Scientist: The target is a thioredoxin-like fold domain-containing protein from Oomycota, possibly just one domain of it, and the binder is a 75-residue minibinder.

Target: MKWTSAIAGLTAATVHAQVPVPGKPPGFTYGKGLATAGVQLETYIDLLCPASKAAFSGLKKLSEHYEPDEFHLKFVLFPLPYHQHAFTAAESTFTITSALGEDSFPLWLETLYANQETYWNKQTKDLSAVQVTDQFYKLAKKTFPKLTKEDWEKGMTGFGGTDADSHARESWKYTCTRGVSGTPMYTLNGVPFDADSEWSFSDWKKVIDPLVKANESDDDDDDDDDDDDDDNGDNVTAVKHK

Starting binder: MPRRLTPAQIERIFARLRAEGNSDLAIRILIYYYTGGKPPDDPRFDPDDPPKFKSKKARKRFIKRNSPILDAILA

Here is the predicted structure of the unmutated complex.
Amino acid sequence: MKWTSAIAGLTAATVHAQVPVPGKPPGFTYGKGLATAGVQLETYIDLLCPASKAAFSGLKKLSEHYEPDEFHLKFVLFPLPYHQHAFTAAESTFTITSALGEDSFPLWLETLYANQETYWNKQTKDLSAVQVTDQFYKLAKKTFPKLTKEDWEKGMTGFGGTDADSHARESWKYTCTRGVSGTPMYTLNGVPFDADSEWSFSDWKKVIDPLVKANESDDDDDDDDDDDDDDNGDNVTAVKHK
Amino acid sequence: MPRRLTPAQIERIFARLRAEGNSDLAIRILIYYYTGGKPPDDPRFDPDDPPKFKSKKARKRFIKRNSPILDAILA
């Protein structure tokens, strides 16, 4: 039987389109790293994934250790289909950051990880989607008292049709195009990079330190000095007196 | 002398640097050092939590590299 759509006016109109090209790559910065930092670590996470949570402690320490121009950490949301409420968790993140700004992401990530078990399949198996969404709301409201129910409902309809749903889908589709098949997974300076979810801060430092050093300018090498308050001659002394 | 920033200048810096993918934390650190270590009178800044660097050398390098970025935004 040849595949000819005799109903081109009905089902042919549902032909899927190109993966949307966002205005910038999806993801949330965690920590003080600049977008222009010499080392860029992109971490693909599911907010309800225990392995993603286990990796977080070392990554947090990594982001705190380096200077803002040395290292940038970004989390990209990739809800896994076998975590029943992972997509709802991703939608909640876009709902909160749309209402309160992207600097709400670090606290929301930490809050979700601290309460992760509440939303696992076993703990929610007897709850409706509405009841689980309400549990997310109660946690979000406790975490961010300025979040209104109206702001929440703009993103958390339970049936999509919102900007938060669109951004969660874009984040997921973007991550699929990166060859990501599980969480946590990584790219380091745009290259897929294998790291165990149990990697410590020390394990990461062994990889990141050489990259940071490779990006240091020649001015750092030539300074001799004055003293420790004026390390590189003209460039340092060109900073105007306050 | 510390660089003073108007509220409009602060908003322009945030808008441009957010569009480039910077977190608000990173932007606050840039502004903090651009103003000579005297944060603006703005609720987004905590004067009791100044950014920390591993060394004076790291701080001076950061200021040297990044002050021109803010100069260009404000020009």

Where does the binder sit?

Colleague: Mostly on two target loops, G31 to A35 and E67 to E70, along with T29, D103 and an acidic tail around D219. Every structure and outcome here is computed, and none is confirmed by experiment. Each trial is compared with the baseline, the best design so far.

Scientist: Binder D24, in helix 2, lies against the like-charged target D103, and K64, in helix 3, forms a salt bridge with target D219. Explain what D24L/K64R does to binding.

Colleague: It leaves predicted binding about unchanged, so the baseline stays. The binder shifts, L24 rests on target D103, and R64 pairs with target D220. D103 also trades binder R28 for R18, so the changes may simply balance.

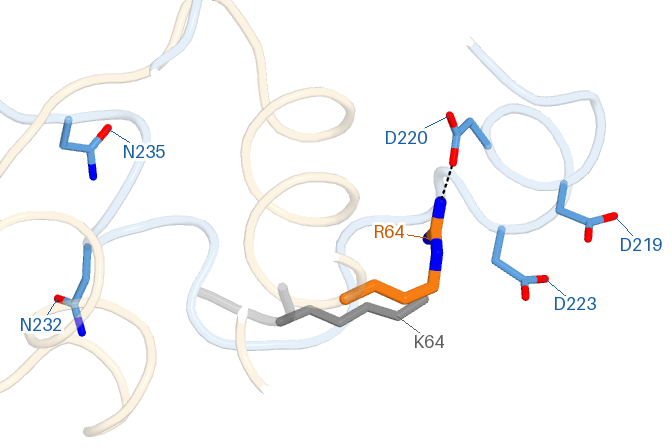
K64R near target D219 and D220, with the old side chain gray, the new one orange and target residues blue. Throughout, dashed lines are the polar contacts of just the one model drawn; some don't hold up in repeat predictions, and the text doesn't count them.

Scientist: In helix 2, A26 grazes target K32, G33 and L34, and binder L30 rests on L34. Is A26L/L30F harmful or helpful to the complex?

Colleague: Very harmful, by prediction, and it is dropped. No reliable placement emerges, so crowding against the target loop is only a guess.

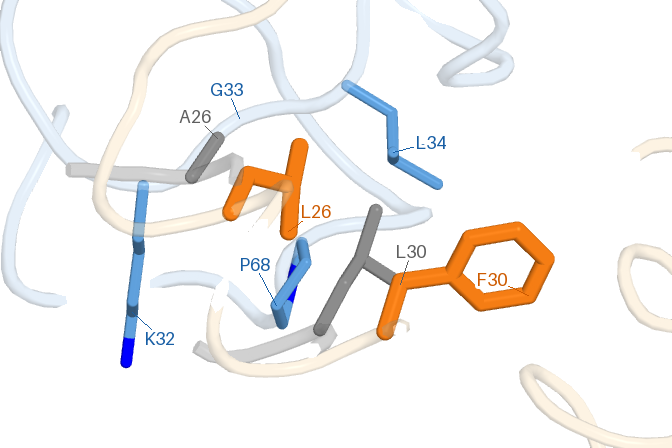
A26L/L30F with target K32, G33, L34 and P68.

Scientist: Back to binder K64 and its bridge to target D219. Is K64R alone something I'd regret ordering?

Colleague: Not really; modelled binding is about the same, and the baseline stands. R64 bridges to target D220 instead, apparently an even exchange between neighbouring acids.

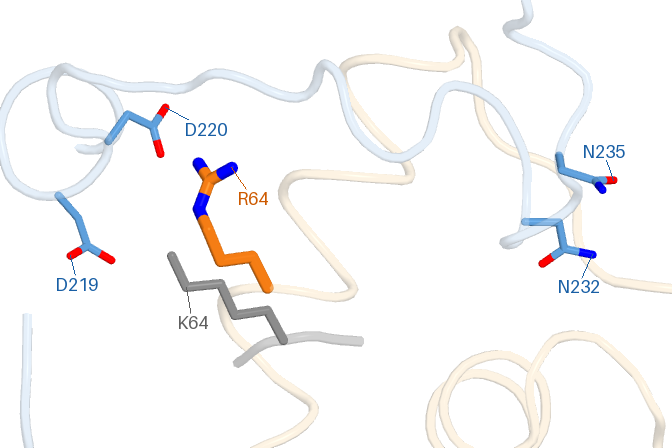
K64R beside target D219 and D220.

Scientist: In helix 3, K57 hydrogen-bonds to the backbone of target D220, while binder K60 has no lasting partner. Does K57N/K60H improve binding, or is it a liability?

Colleague: Neither; it's predicted to be neutral and isn't kept. N57 only brushes target D226, H60 stays free, and the shifted binder loses the bridge from R61 to target E70. Neither lysine seems essential.

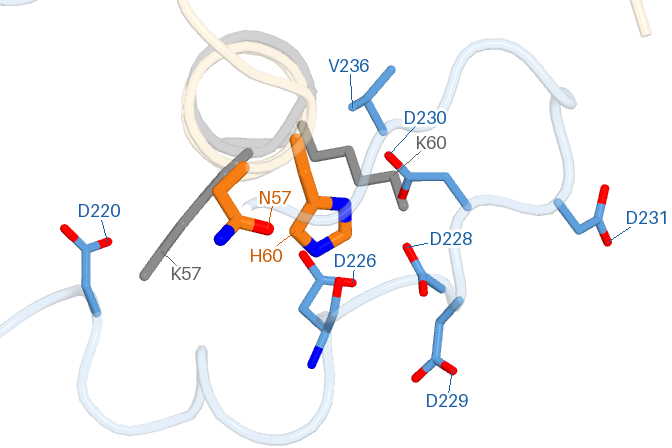
K57N/K60H near target D220, D226 and D228.

Scientist: Neither P50, in a binder loop, nor I63, in helix 3, holds on to the target. Does P50M/I63V confer improved recognition?

Colleague: Yes, predicted recognition improves, and this becomes the baseline. Neither new residue makes lasting contact, but binder P51 now meets target K32, while binder G21 loses its bond to target T29 and K54 its packing on target E67. The loop may settle differently, though neither edit can be credited alone.

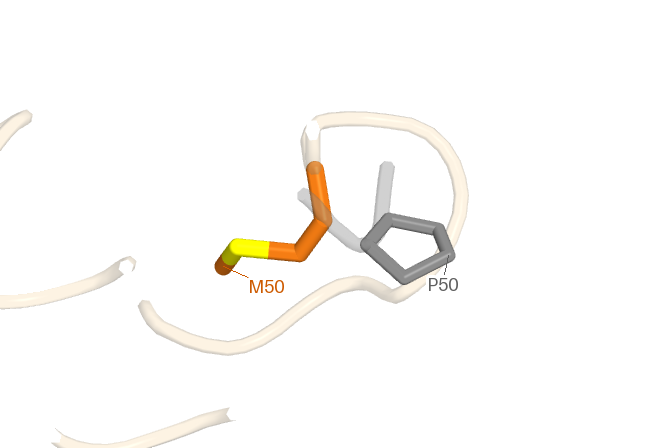
P50M, with no target residue near enough to draw.

Scientist: Binder A26 still skims target K32 to L34, and binder K60 now skims target D224 and D226. How would A26V/K60R change the interaction?

Colleague: It would be expected to weaken it greatly, so the baseline holds. V26 presses on target K32, G33 and L34, R60 meets target D227, and binder F62 loses target D69. Both trials enlarging A26 fare badly, suggesting a tight space, although each includes a second edit.

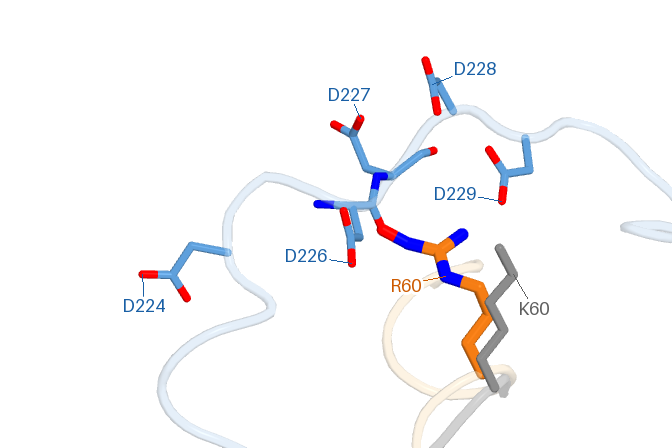
K60R near target D224, D226 and D227.

Scientist: K56, in helix 3, lightly touches target D231 and D234. Explain what K56E does to binding.

Colleague: It enhances predicted binding and is carried forward. E56 has no stable partner, but the binder shifts: K54 hydrogen-bonds to target H65, and R61 bridges to target D69 and lies against E70. Reversing the charge may steer this spot away from the acidic tail and seat the binder better on the loop.

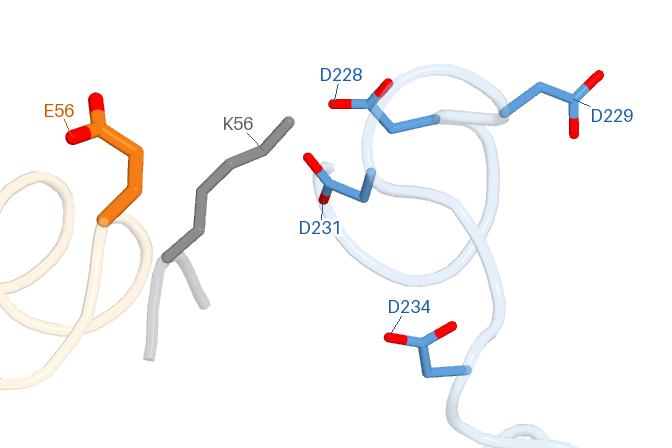
K56E with target D228, D229, D231 and D234.

Scientist: Binder loop residue N22 bonds to the backbone of target A35. Binder D24 touches target D103 and bonds to it through the backbone, and R28 bridges to it. Is N22L/D24N/R28Y harmful or helpful?

Colleague: Severely harmful in the prediction, and it is discarded. There is no trustworthy pose to inspect. Losing both a side-chain hydrogen bond and a salt bridge may outweigh any relief of charge repulsion.

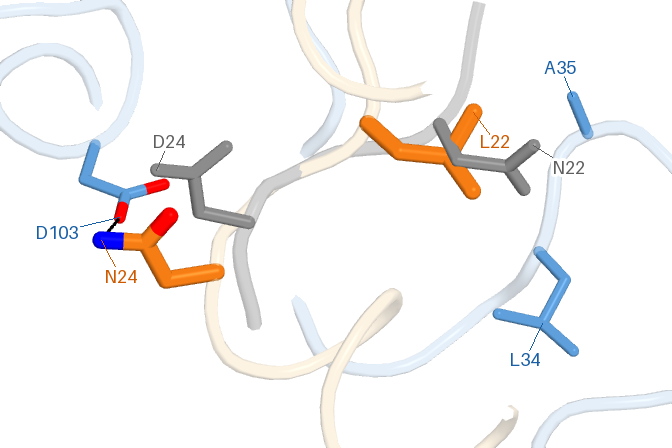
N22L/D24N with target L34, A35 and D103.

Scientist: Binder A8 in helix 1, S55 in a loop and I69 in helix 3 all lack regular target contacts. Would I regret ordering A8E/S55T/I69R?

Colleague: No, it improves computed binding, and all three edits join the baseline. The new residues don't engage the target either, so the contacts leave this gain unexplained.

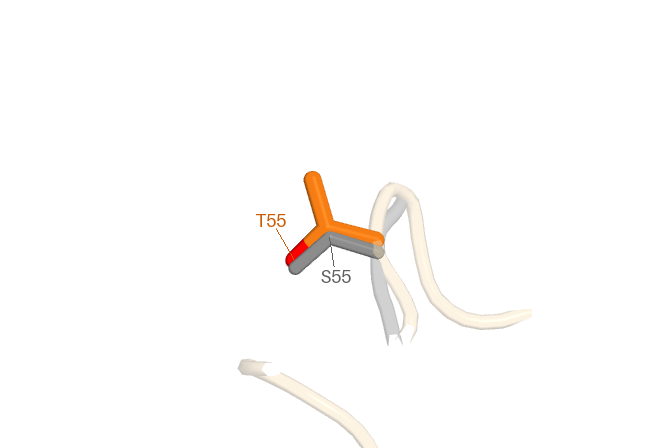
S55T, with no target residue within drawing range.

Scientist: L25, in helix 2, lies on target G31 and K32, with a backbone bond to D103. In helix 3, R61 bridges to target D69, E70 and E216, and R65 to target D69 and D219. Does L25H/R61K/R65H improve binding, or is it a liability?

Colleague: It's a large predicted liability and is set aside. H25 keeps target K32 and D103 but loses G31. K61 and H65 hardly reach the target, though the shifted binder's R69 bonds to target T36. The lost bridges probably matter: lysine keeps the charge but lacks arginine's broad bonding group, and histidine is shorter and mostly neutral.

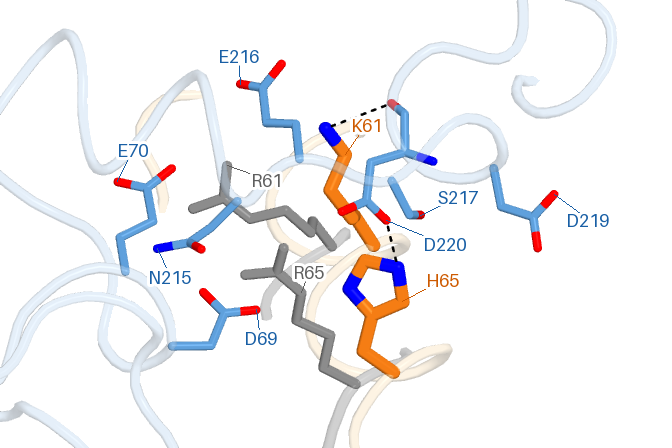
R61K/R65H with target D69, E70, E216 and D219.

Scientist: Binder L30 now has no consistent contact, while its loop residue F53 covers target E67 and P68. Does L30F/F53A confer improved recognition?

Colleague: No, modelled recognition worsens sharply, and the baseline stays. F30 just grazes target L34, and A53 target E67. The binder moves, bringing its Y33 onto E67 and P68 but taking its L25 and P51 off target K32. Losing the large side chain at 53 is a plausible cause, but L30F also appears in an earlier setback.

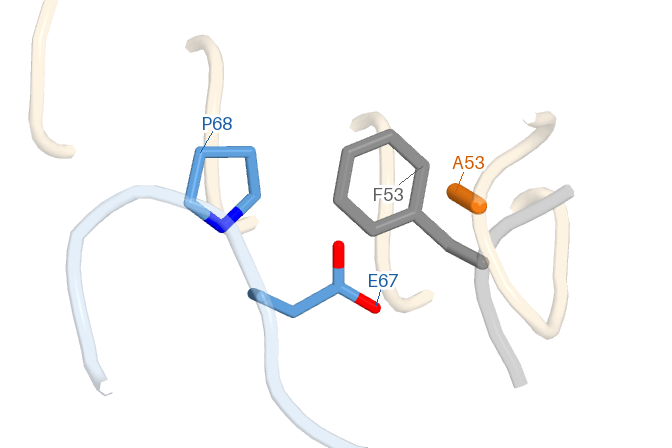
F53A beside target E67 and P68.

Scientist: Binder loop residue S23 sits against target T29, and binder L25 against target G31 and K32. How would S23A/L25F change the interaction?

Colleague: It would weaken it greatly, according to the prediction, so it isn't kept. The binder's placement is too uncertain to show whether the missing hydroxyl or the added ring is responsible.

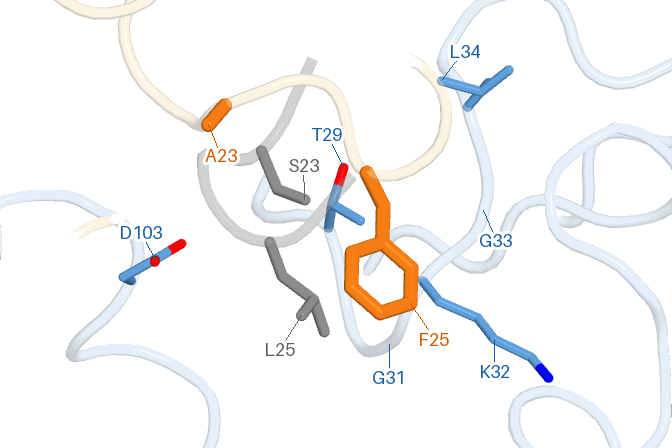
S23A/L25F laid onto the baseline's pose, near target T29, G31 and K32.

Scientist: Binder L25 has those same contacts, R28 bridges to target D103, and binder L30 remains unengaged. Explain what L25F/R28E/L30I does to binding.

Colleague: It leaves predicted binding roughly unchanged, and the baseline remains. F25 preserves leucine's contacts, I30 reaches target L34, and E28 faces target D103 with a like charge. That bridge seems dispensable, or the new packing compensates. Since F25 is tolerated here, suspicion in the previous trial moves toward S23A.

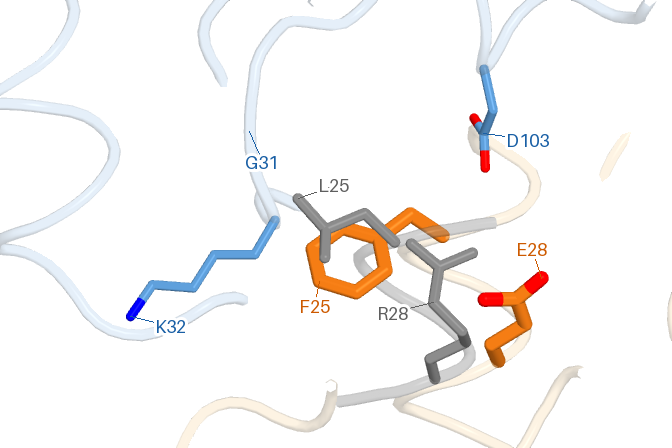
L25F/R28E with target G31, K32 and D103.

Scientist: Binder N22 bonds to target A35, while L25 and I29, in helix 2, both lean on target K32. Is N22E/L25R/I29E harmful or helpful?

Colleague: Harmful, as modelled, and it is dropped. In a shifted pose, E22 keeps the A35 bond and R25 still lies on target G31 and K32, though without the bond to D103. E29 scarcely reaches K32, suggesting that nonpolar packing suits this lysine better than an opposite charge does.

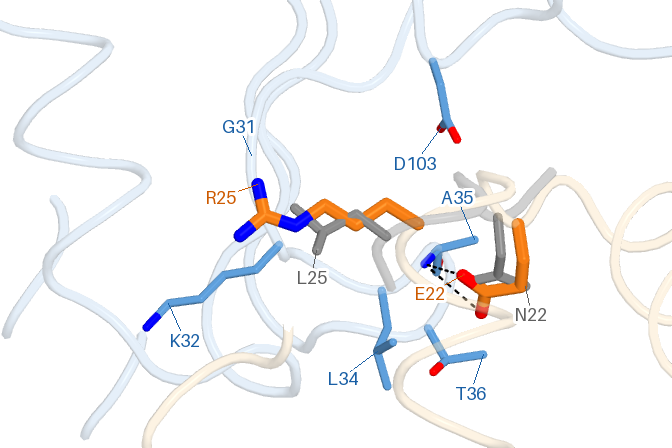
N22E/L25R with target G31, K32, L34 and A35.

Scientist: Binder S23 touches target T29, R28 pairs with target D103, and R61 with target D69, E70 and E216. Is S23P/R28M/R61E something I'd regret ordering?

Colleague: Probably; predicted binding gets far worse, so the baseline stands. No dependable pose results. E61 would presumably repel the acidic cluster, and proline could distort the loop, but their effects can't be separated.

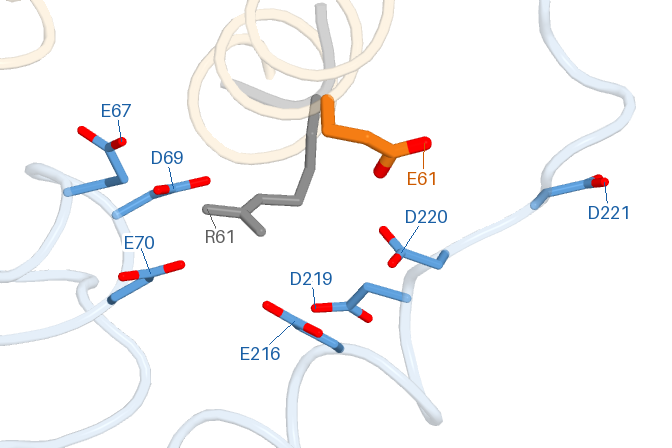
R61E laid onto the baseline's pose, near target D69, E70 and E216.

Scientist: Binder N22 bonds to the target's A35 backbone, and F53 rests on target E67 and P68. Does N22Q/F53M improve binding, or is it a liability?

Colleague: Neither; it's computed to be about neutral and isn't adopted. Q22 keeps that bond and adds one to target T36, and M53 covers E67 and P68, while some packing elsewhere is lost. Both appear to do their predecessors' jobs.

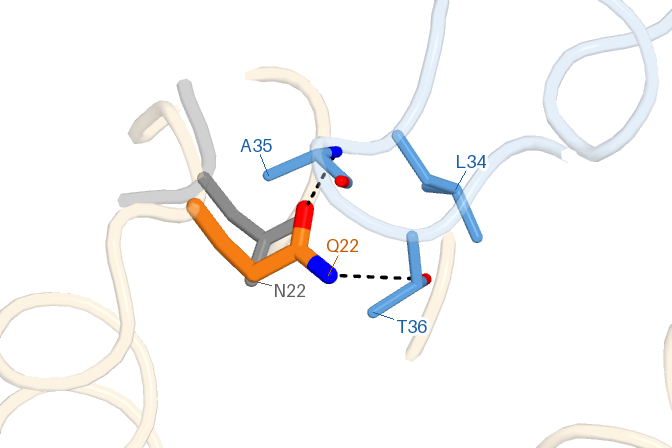
N22Q with target L34, A35 and T36.

Scientist: Which design comes out best overall?

Colleague: The one carrying A8E/P50M/S55T/K56E/I63V/I69R, which is predicted to bind far better than the start, with a confidently modelled interface.

Final binder: MPRRLTPEQIERIFARLRAEGNSDLAIRILIYYYTGGKPPDDPRFDPDDMPKFKTEKARKRFVKRNSPRLDAILA

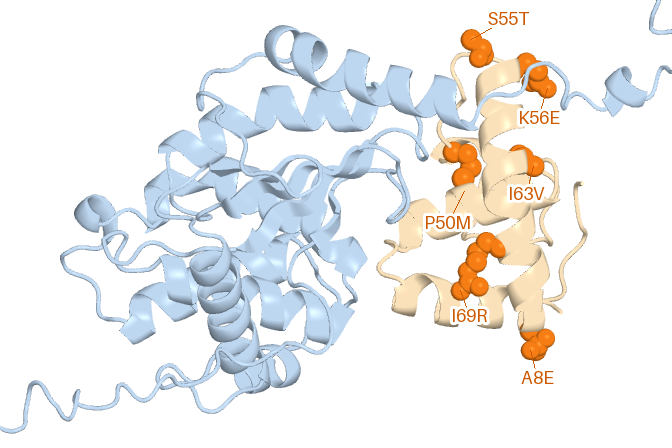
The whole final complex, with the target pale blue, the binder pale orange and side chains that differ from the start as orange spheres.

Scientist: So what does this target want from a binder?

Colleague: The predictions favor arginines at binder positions 61 and 65, facing the acids around target D69, and large nonpolar side chains at 53 and 62, around target P68. Along the target's G31 to A35 loop, they favor a hydrogen-bonding amide at binder 22, serine at 23, alanine at 26 and hydrophobic residues at 25 and 29.

They argue against enlarging 26, putting phenylalanine at 30, shrinking 53 or placing acids at 29 or 61, though all of that rests on combined edits. Positive charge isn't favored everywhere, since glutamate beats lysine at 56. Every retained edit lies outside the lasting contacts, so the predictions favor preserving the central interface and varying the positions around it.